# Designing a minibinder against a hydrogenase expression/formation protein

The target is a hydrogenase expression/formation protein from Pseudomonadota, possibly a single domain of it.

Target sequence: AALAAAAHAAAAPELPASDTHPSGVMNAPAILTEVRDQVARWRAGAAPHVINLTLLPLSSEDGAFIDAVLGGGPVSVLSRGYGNCRIASTGVVHCWRIAYFNSQDTLILNTIEITDLPEIVQAAPEDIDDSHERLAQLIDWVEEA

Starting binder sequence: NSFRRTGDELEFSLRDAGGRRFEVRTDLKRMTEQQLRFVERLLERPPDSPHAPEILRIFREVFR

Here is the predicted structure of the unmutated complex.
Amino acid sequence: AALAAAAHAAAAPELPASDTHPSGVMNAPAILTEVRDQVARWRAGAAPHVINLTLLPLSSEDGAFIDAVLGGGPVSVLSRGYGNCRIASTGVVHCWRIAYFNSQDTLILNTIEITDLPEIVQAAPEDIDDSHERLAQLIDWVEEA
Amino acid sequence: NSFRRTGDELEFSLRDAGGRRFEVRTDLKRMTEQQLRFVERLLERPPDSPHAPEILRIFREVFR
Repeated sequence: AALAAAAHAAAAPELPASDTHPSGVMNAPAILTEVRDQVARWRAGAAPHVINLTLLPLSSEDGAFIDAVLGGGPVSVLSRGYGNCRIASTGVVHCWRIAYFNSQDTLILNTIEITDLPEIVQAAPEDIDDSHERLAQLIDWVEEA
Repeated sequence: NSFRRTGDELEFSLRDAGGRRFEVRTDLKRMTEQQLRFVERLLERPPDSPHAPEILRIFREVFR
């Protein structure tokens, strides 16, 4: 099922921009074309890719259209502590919506990331050794019971 | 730190050693292996949620 969903997502977003997009949707089709292409490249072994939406002149209609086409996925995360960050998987496998906010909750960075493991969630190297060993010990204890 | 399961929806919070807090919401019925690995990497962070063993056990039951 997961593999079938990934295959369908890779074939995925129909891009209405070619000849039918409504007033107010200007940049979303090009962005969605890039998502399609980058998902294909990811599946072929490319490195992670980030589409930076912040620097583009996106209307609210563009954003709504992008979100509607990508759809919502089963994972959402709110990260706090280094600044607020909202992370959401989408209906397109390998594709994540990530938004960063300042201390006043103003959006400062808005991205679509093509990867299986967004960088924002990776631990610092020095933290990984301690956490990994501790978690592995807990897992071993549970499994032996 | 919190942990709540409502049917196929699992919500929990955790913290890493750098002081970041993560509030996580998952739909267990719709998750893929890729998304499971993402959640597992979050759970490897120290200091973790006191509920990490139970959360991992739930995922193992769902994805066996």

The structures and binding effects described here may be plausible, but all are computed and none is measured.

## The pairing strand and nearby loops

What happens when the starting binder takes the swaps R20E+M31Y?

Prediction: Binding is predicted to be greatly impaired. Binder R20, on the strand that pairs with the target, originally rests against target Y82 and hydrogen-bonds to the backbone of target I120. Binder M31, in a loop, lies against target P74 and V75. The candidate has no reliable placement, and either the reversed charge or the bulkier ring could be responsible. The starting design remains the running best.

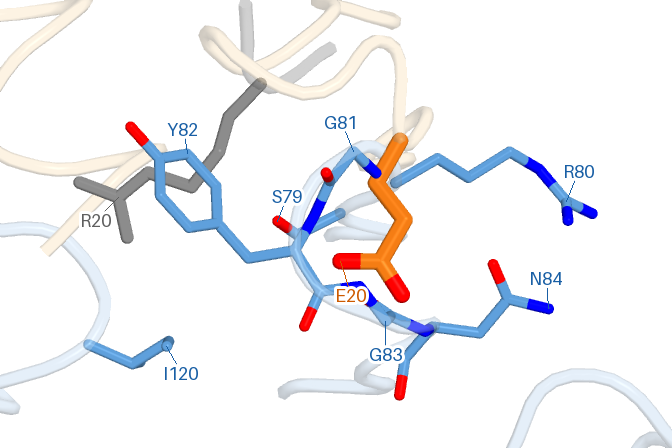
R20E is overlaid on the earlier pose near target Y82 and I120, with the old side chain gray, the new one orange and target residues blue. Dashes in these pictures mark polar contacts in a single prediction; the text follows the consensus of the predictions, so the two can differ.

How does the binder fare with F22R+M31Q?

Prediction: This pair is predicted to impair binding severely. The binder's strand residue F22 covers target V77 and S79, while its M31 meets target P74 and V75. Both swaps put polar groups against largely nonpolar surface, which may explain why no dependable binding mode emerges. Their effects cannot be separated.

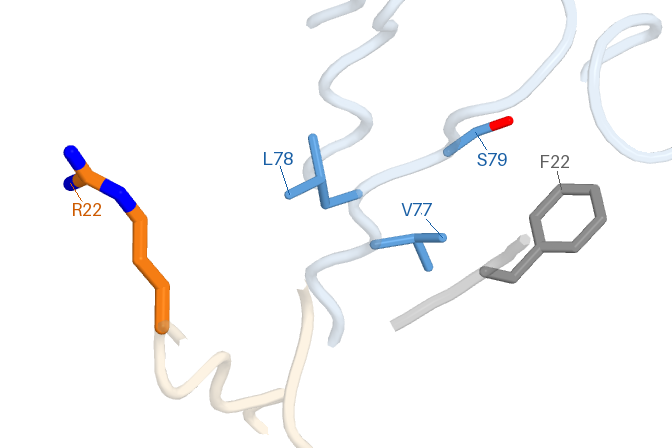
F22R is overlaid on the earlier pose beside target V77, L78 and S79.

What follows from A17P+R20E?

Prediction: The candidate is predicted to impair binding. Binder A17 only grazes target D127 from a loop, and proline there has no lasting contact. Binder E20 gives up arginine's contacts with target Y82 and I120 and merely brushes target S79, R80 and G81. The binder shifts, its R45 trading a hydrogen bond to the backbone of target V121 for one to I120. R20E fares less badly here than with M31Y, so the accompanying swap seems to matter.

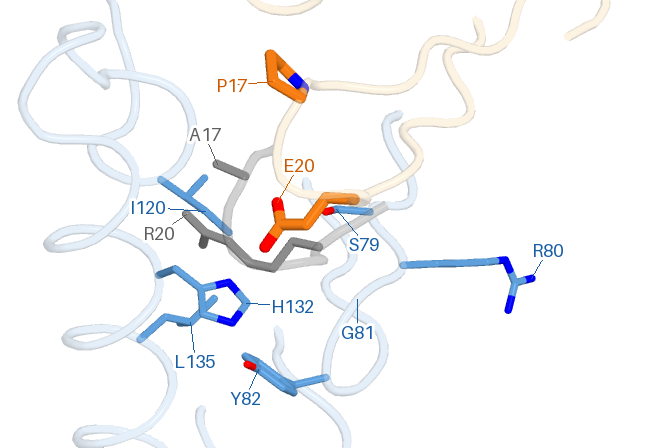
R20E and A17P are shown with target residues including R80, Y82, I120 and H132.

## In and around the first helix

What does R45F do in the loop after the binder's first helix?

Prediction: On its own, it is predicted to impair binding greatly. Binder R45 hydrogen-bonds to the backbone of target V121 and Q122 and leans on V121 and A123. A phenylalanine side chain cannot donate hydrogen bonds, a likely reason why this candidate cannot be placed with confidence.

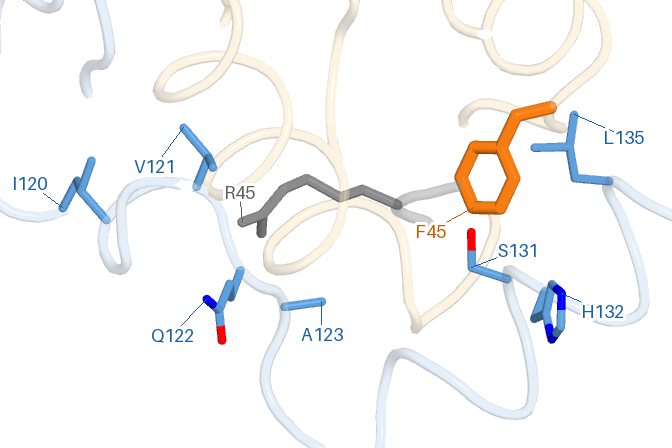
R45F is overlaid on the earlier pose near target V121, Q122 and A123.

How does F22E+E33W compare with the running best?

Prediction: A large impairment of binding is predicted, with no trustworthy pose. Binder E33, in the helix, has no regular target partner, whereas binder F22 sits on target V77 and S79. Replacing that ring with a carboxylate is the more obvious suspect, especially after F22R, though the tryptophan may contribute.

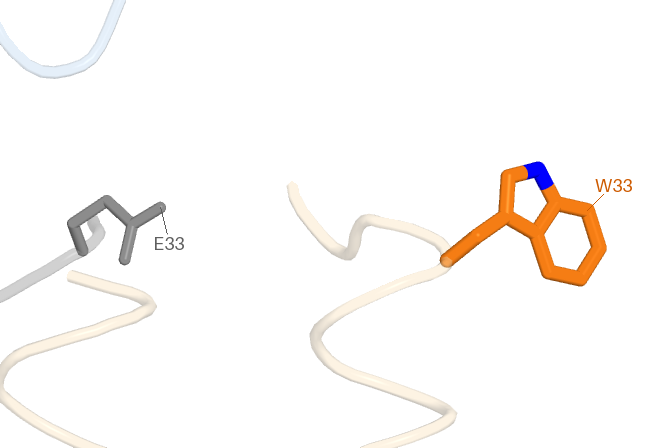
E33W is overlaid on the earlier pose, with no target residue close enough to draw.

What is the effect of L43Y, within the helix?

Prediction: It is predicted to impair binding. Binder L43 makes no consistent contact with the target, yet tyrosine leaves the binder's placement uncertain. The contacts do not explain this result; perhaps the larger ring disturbs the binder's own packing.

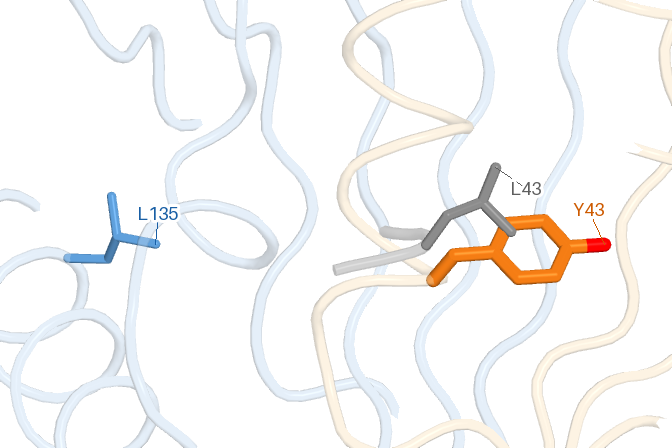
L43Y is shown with target L135.

What comes of the two loop swaps A17K+T32Y?

Prediction: Together they are predicted to impair binding severely. Binder A17 only skims target D127, and binder T32 has no stable target contact. Even so, the candidate finds no convincing pose. Lost contacts offer little explanation, and a position outside the interface is evidently not always free to change.

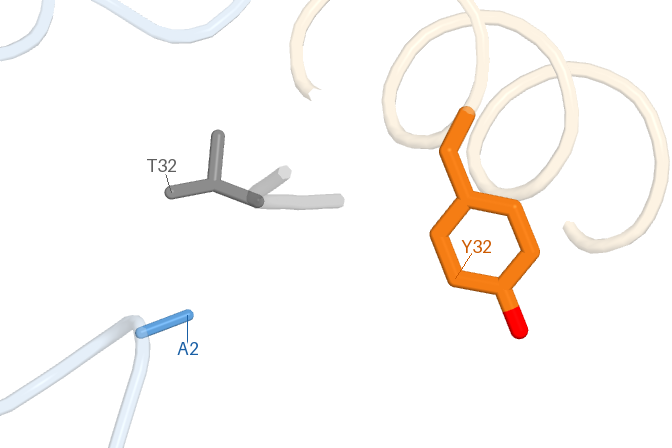
T32Y is overlaid on the earlier pose with target A2.

## The nonpolar patch and its borders

How does the binder's strand respond to V24F?

Prediction: The swap is predicted to impair binding greatly. Binder V24 nestles against target V77, which the binder's F22 and F38 also touch. With phenylalanine, no reliable complex is modelled. Both side chains are nonpolar, so the likely difficulty is fitting a ring into space suited to valine.

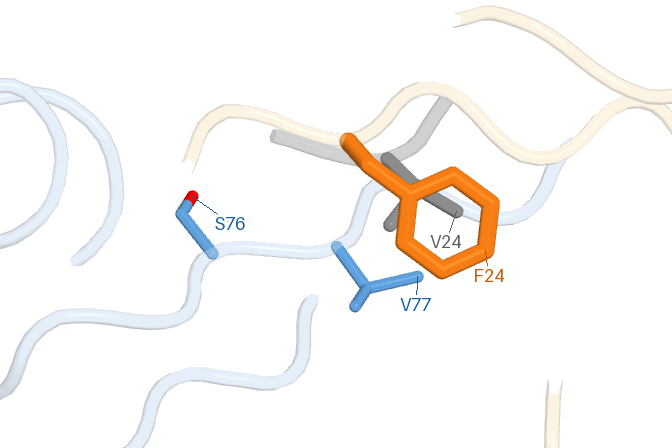
V24F is shown beside target S76 and V77.

What happens with R20V+T32F?

Prediction: Binding is predicted to be heavily impaired, and the pose becomes uncertain. Valine lacks the charge and reach of binder R20, which extends to target Y82 and I120. Binder T32 has no steady contact to lose, but both candidates with a ring there fare badly, so neither swap can be singled out.

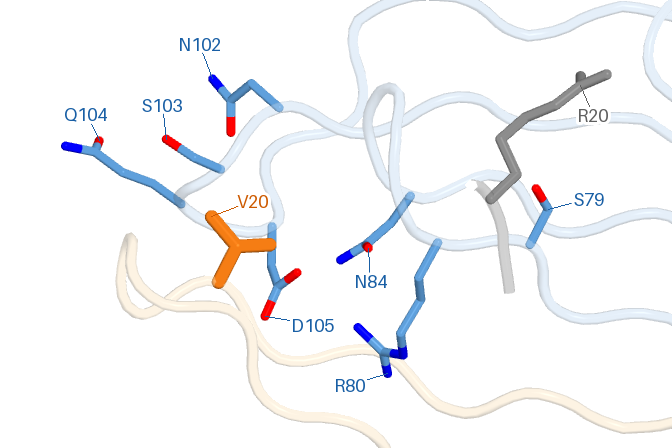
R20V is overlaid on the earlier pose near target S79, R80 and N84.

What do the helix swaps F38L+L42M bring?

Prediction: They are predicted to impair binding by a wide margin. Binder F38 fills a nonpolar patch formed by target V75, V77, W96, P118 and V121, and binder L42 adjoins it at target V121. The candidate has no dependable placement. Leucine may be too small to replace the ring, although the more flexible methionine could share the blame.

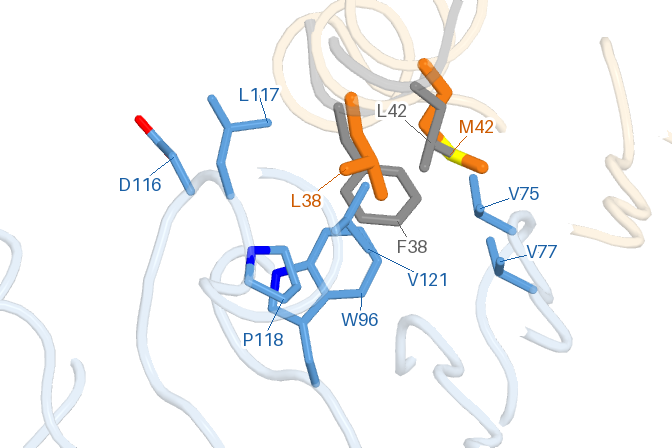
F38L and L42M are shown with target V75, V77, W96, P118 and V121.

How does R45L fare?

Prediction: It is predicted to impair binding severely. Leucine cannot reproduce the hydrogen bonds from binder R45 to the backbone of target V121 and Q122, and no clear pose emerges. An aromatic and an aliphatic replacement give the same result, suggesting that nonpolar contact cannot stand in for arginine's charged, hydrogen-bonding tip.

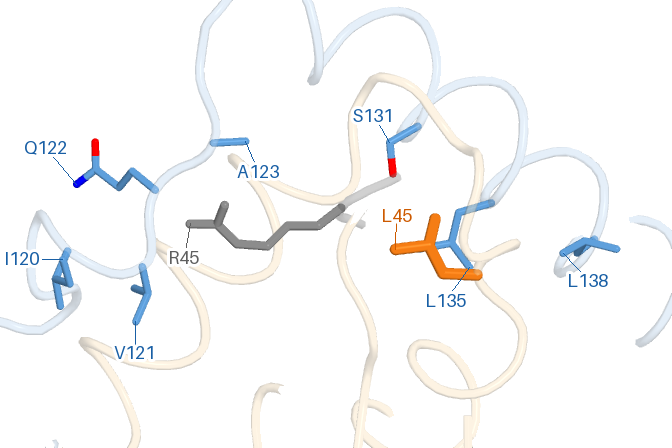
R45L is overlaid on the earlier pose near target I120, V121, Q122 and A123.

What does R20K do?

Prediction: Predicted binding is essentially unchanged. The binder shifts, and its K20 lightly touches target S79, R80 and I120, without arginine's packing on target Y82 or hydrogen bond to I120. Those particular contacts therefore seem dispensable, and a long, positive side chain may be what counts. The starting design is still the running best, with no swaps carried forward.

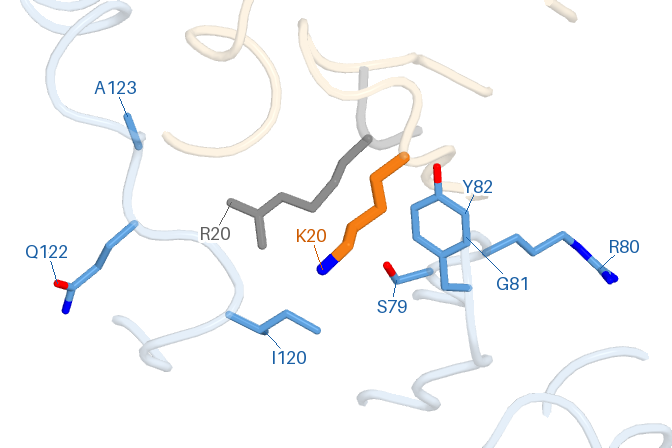
R20K is shown near target S79, R80, Y82 and I120.

## Along the paired strands

What is the effect of D27E, at the end of the binder's pairing strand?

Prediction: The swap is predicted to improve binding, and this candidate becomes the running best. Binder E27 keeps what aspartate has: a hydrogen bond between its backbone and that of target P74, and packing against that proline. The extra methylene might let the acid sit more comfortably, but the unchanged contacts do not explain the gain.

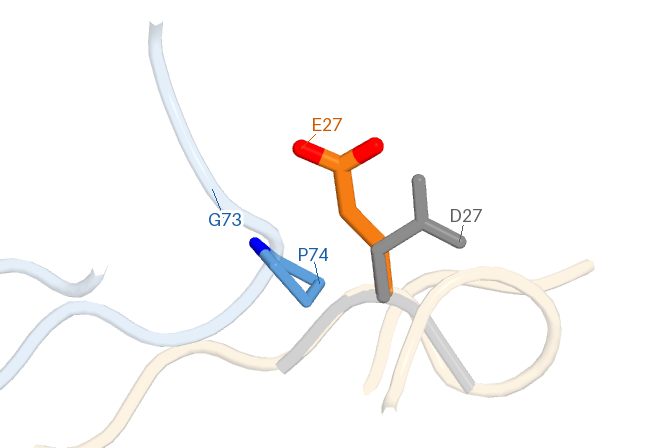
D27E is shown beside target G73 and P74.

With E27 in the binder, what does R21I+F22Y do?

Prediction: Binding is predicted to improve, and both swaps join the running best. Binder I21 preserves the backbone pairing with target R80 and also packs against it. Binder Y22 retains target V77 and S79 and reaches V121. The pose adjusts, so that binder R20 hydrogen-bonds to the side chain and backbone of target S79 and lies along target R80. Isoleucine suits strands and removes a positive charge beside the target's arginine, while tyrosine keeps the ring; either or both may help.

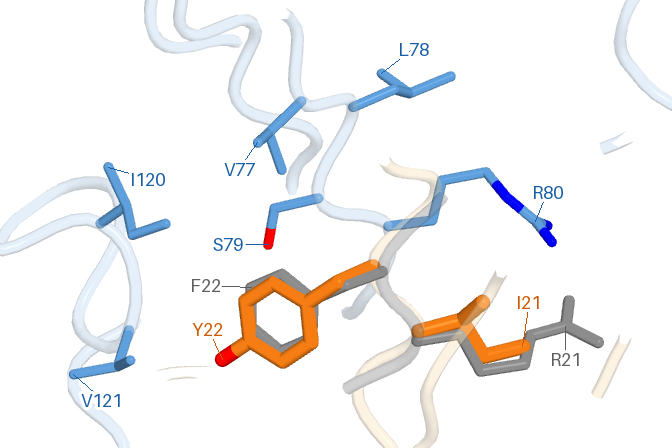
F22Y and R21I are shown near target V77, S79, R80 and V121, with the old binder overlaid on the new pose.

How does R20L+R25E compare with this running best?

Prediction: It is predicted to impair binding greatly and is not kept. Binder R20 now hydrogen-bonds to target S79 and G83, which a leucine side chain cannot do. Binder R25 pairs with target S76 through the backbone, a bond glutamate could in principle retain. With no reliable pose, the loss of arginine's bonds cannot be separated from the charge reversal.

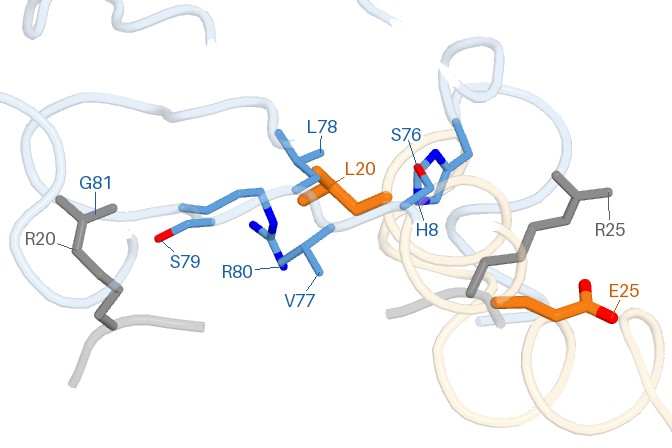
R20L and R25E are overlaid on the earlier pose near target S76, S79 and R80.

## The rim around target P74

What results from R30Q+R37K?

Prediction: These swaps are predicted to impair binding, so the running best stands. In the binder's loop, R30 hydrogen-bonds to the backbone of target G72 and rests on G73 and P74. The shorter glutamine holds only the proline contact. Binder position 37 grazes target L117 before and after, making R30Q the likelier cause, though it is not tested alone.

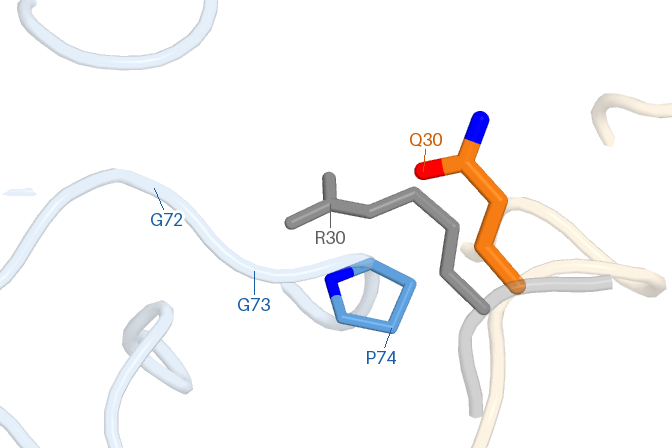
R30Q is shown with target G72, G73 and P74.

What happens when the binder's helix takes Q35E+E44A?

Prediction: The pair is predicted to improve binding and is carried forward. Binder E35 keeps glutamine's packing against target P74, V75, S89 and W96 and adds a hydrogen bond to S89, whose hydroxyl suits a carboxylate. Binder position 44 has no persistent target contact just before or after this swap. The new bond is a plausible cause, but alanine's preference for helices may also help.

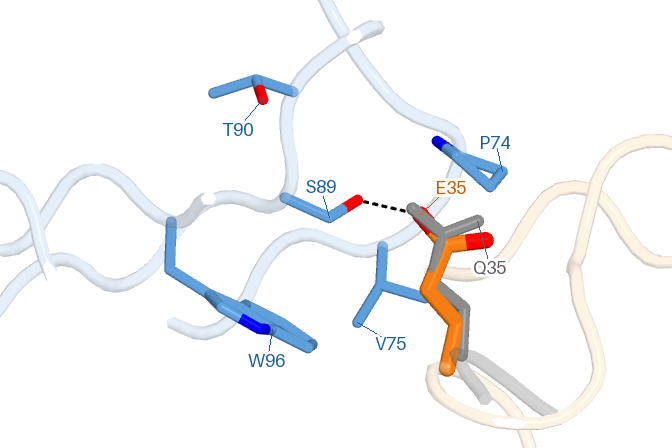
Q35E is shown with target P74, V75, S89 and W96.

## The whole interface

The best design overall carries D27E+R21I+F22Y+Q35E+E44A. Together these swaps are predicted to improve binding greatly over the start, and the interface is modelled with confidence.

Final binder sequence: NSFRRTGDELEFSLRDAGGRIYEVRTELKRMTEQELRFVERLLARPPDSPHAPEILRIFREVFR

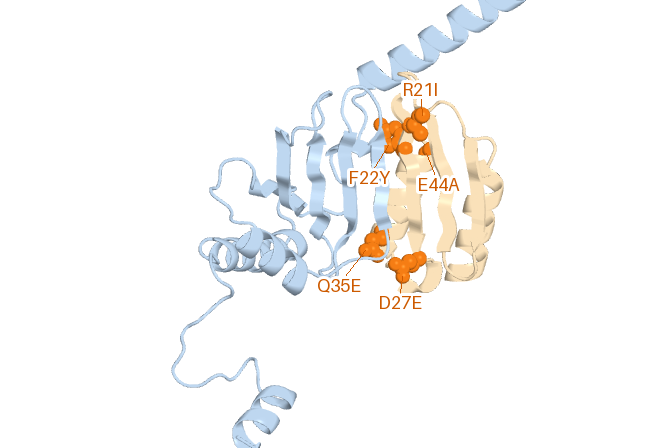
The final complex is shown with the target pale blue, the binder pale orange and the side chains that differ from the start as orange spheres.

The predictions favor a binder strand whose positions 21, 23, 25 and 27 pair through the backbone with target R80, L78, S76 and P74. Along it, they favor binder I21 together with aromatic Y22, a compact valine at 24, and glutamate over aspartate at 27. Binder E23 also forms a salt bridge with target R80.

Beside the strand, the favored design seats binder F38 in the nonpolar patch around target V75, V77, W96 and V121, flanked by the binder's M31, V39 and L42. At the polar rim, binder E35 bonds to target S89 and binder R37 forms a salt bridge with target D116. Arginines at binder positions 20, 30 and 45 reach the target's backbone, with lysine tolerated at 20 in the starting design.

The clearest things to avoid, judging by single swaps in the binder, are nonpolar residues at 45 and bulky rings at 24 or 43. Paired swaps argue less directly against a charge at 22, an acidic or nonpolar residue at 20, a shorter side chain at 30, replacing the methionine at 31, a ring at 32, and giving up the ring at 38.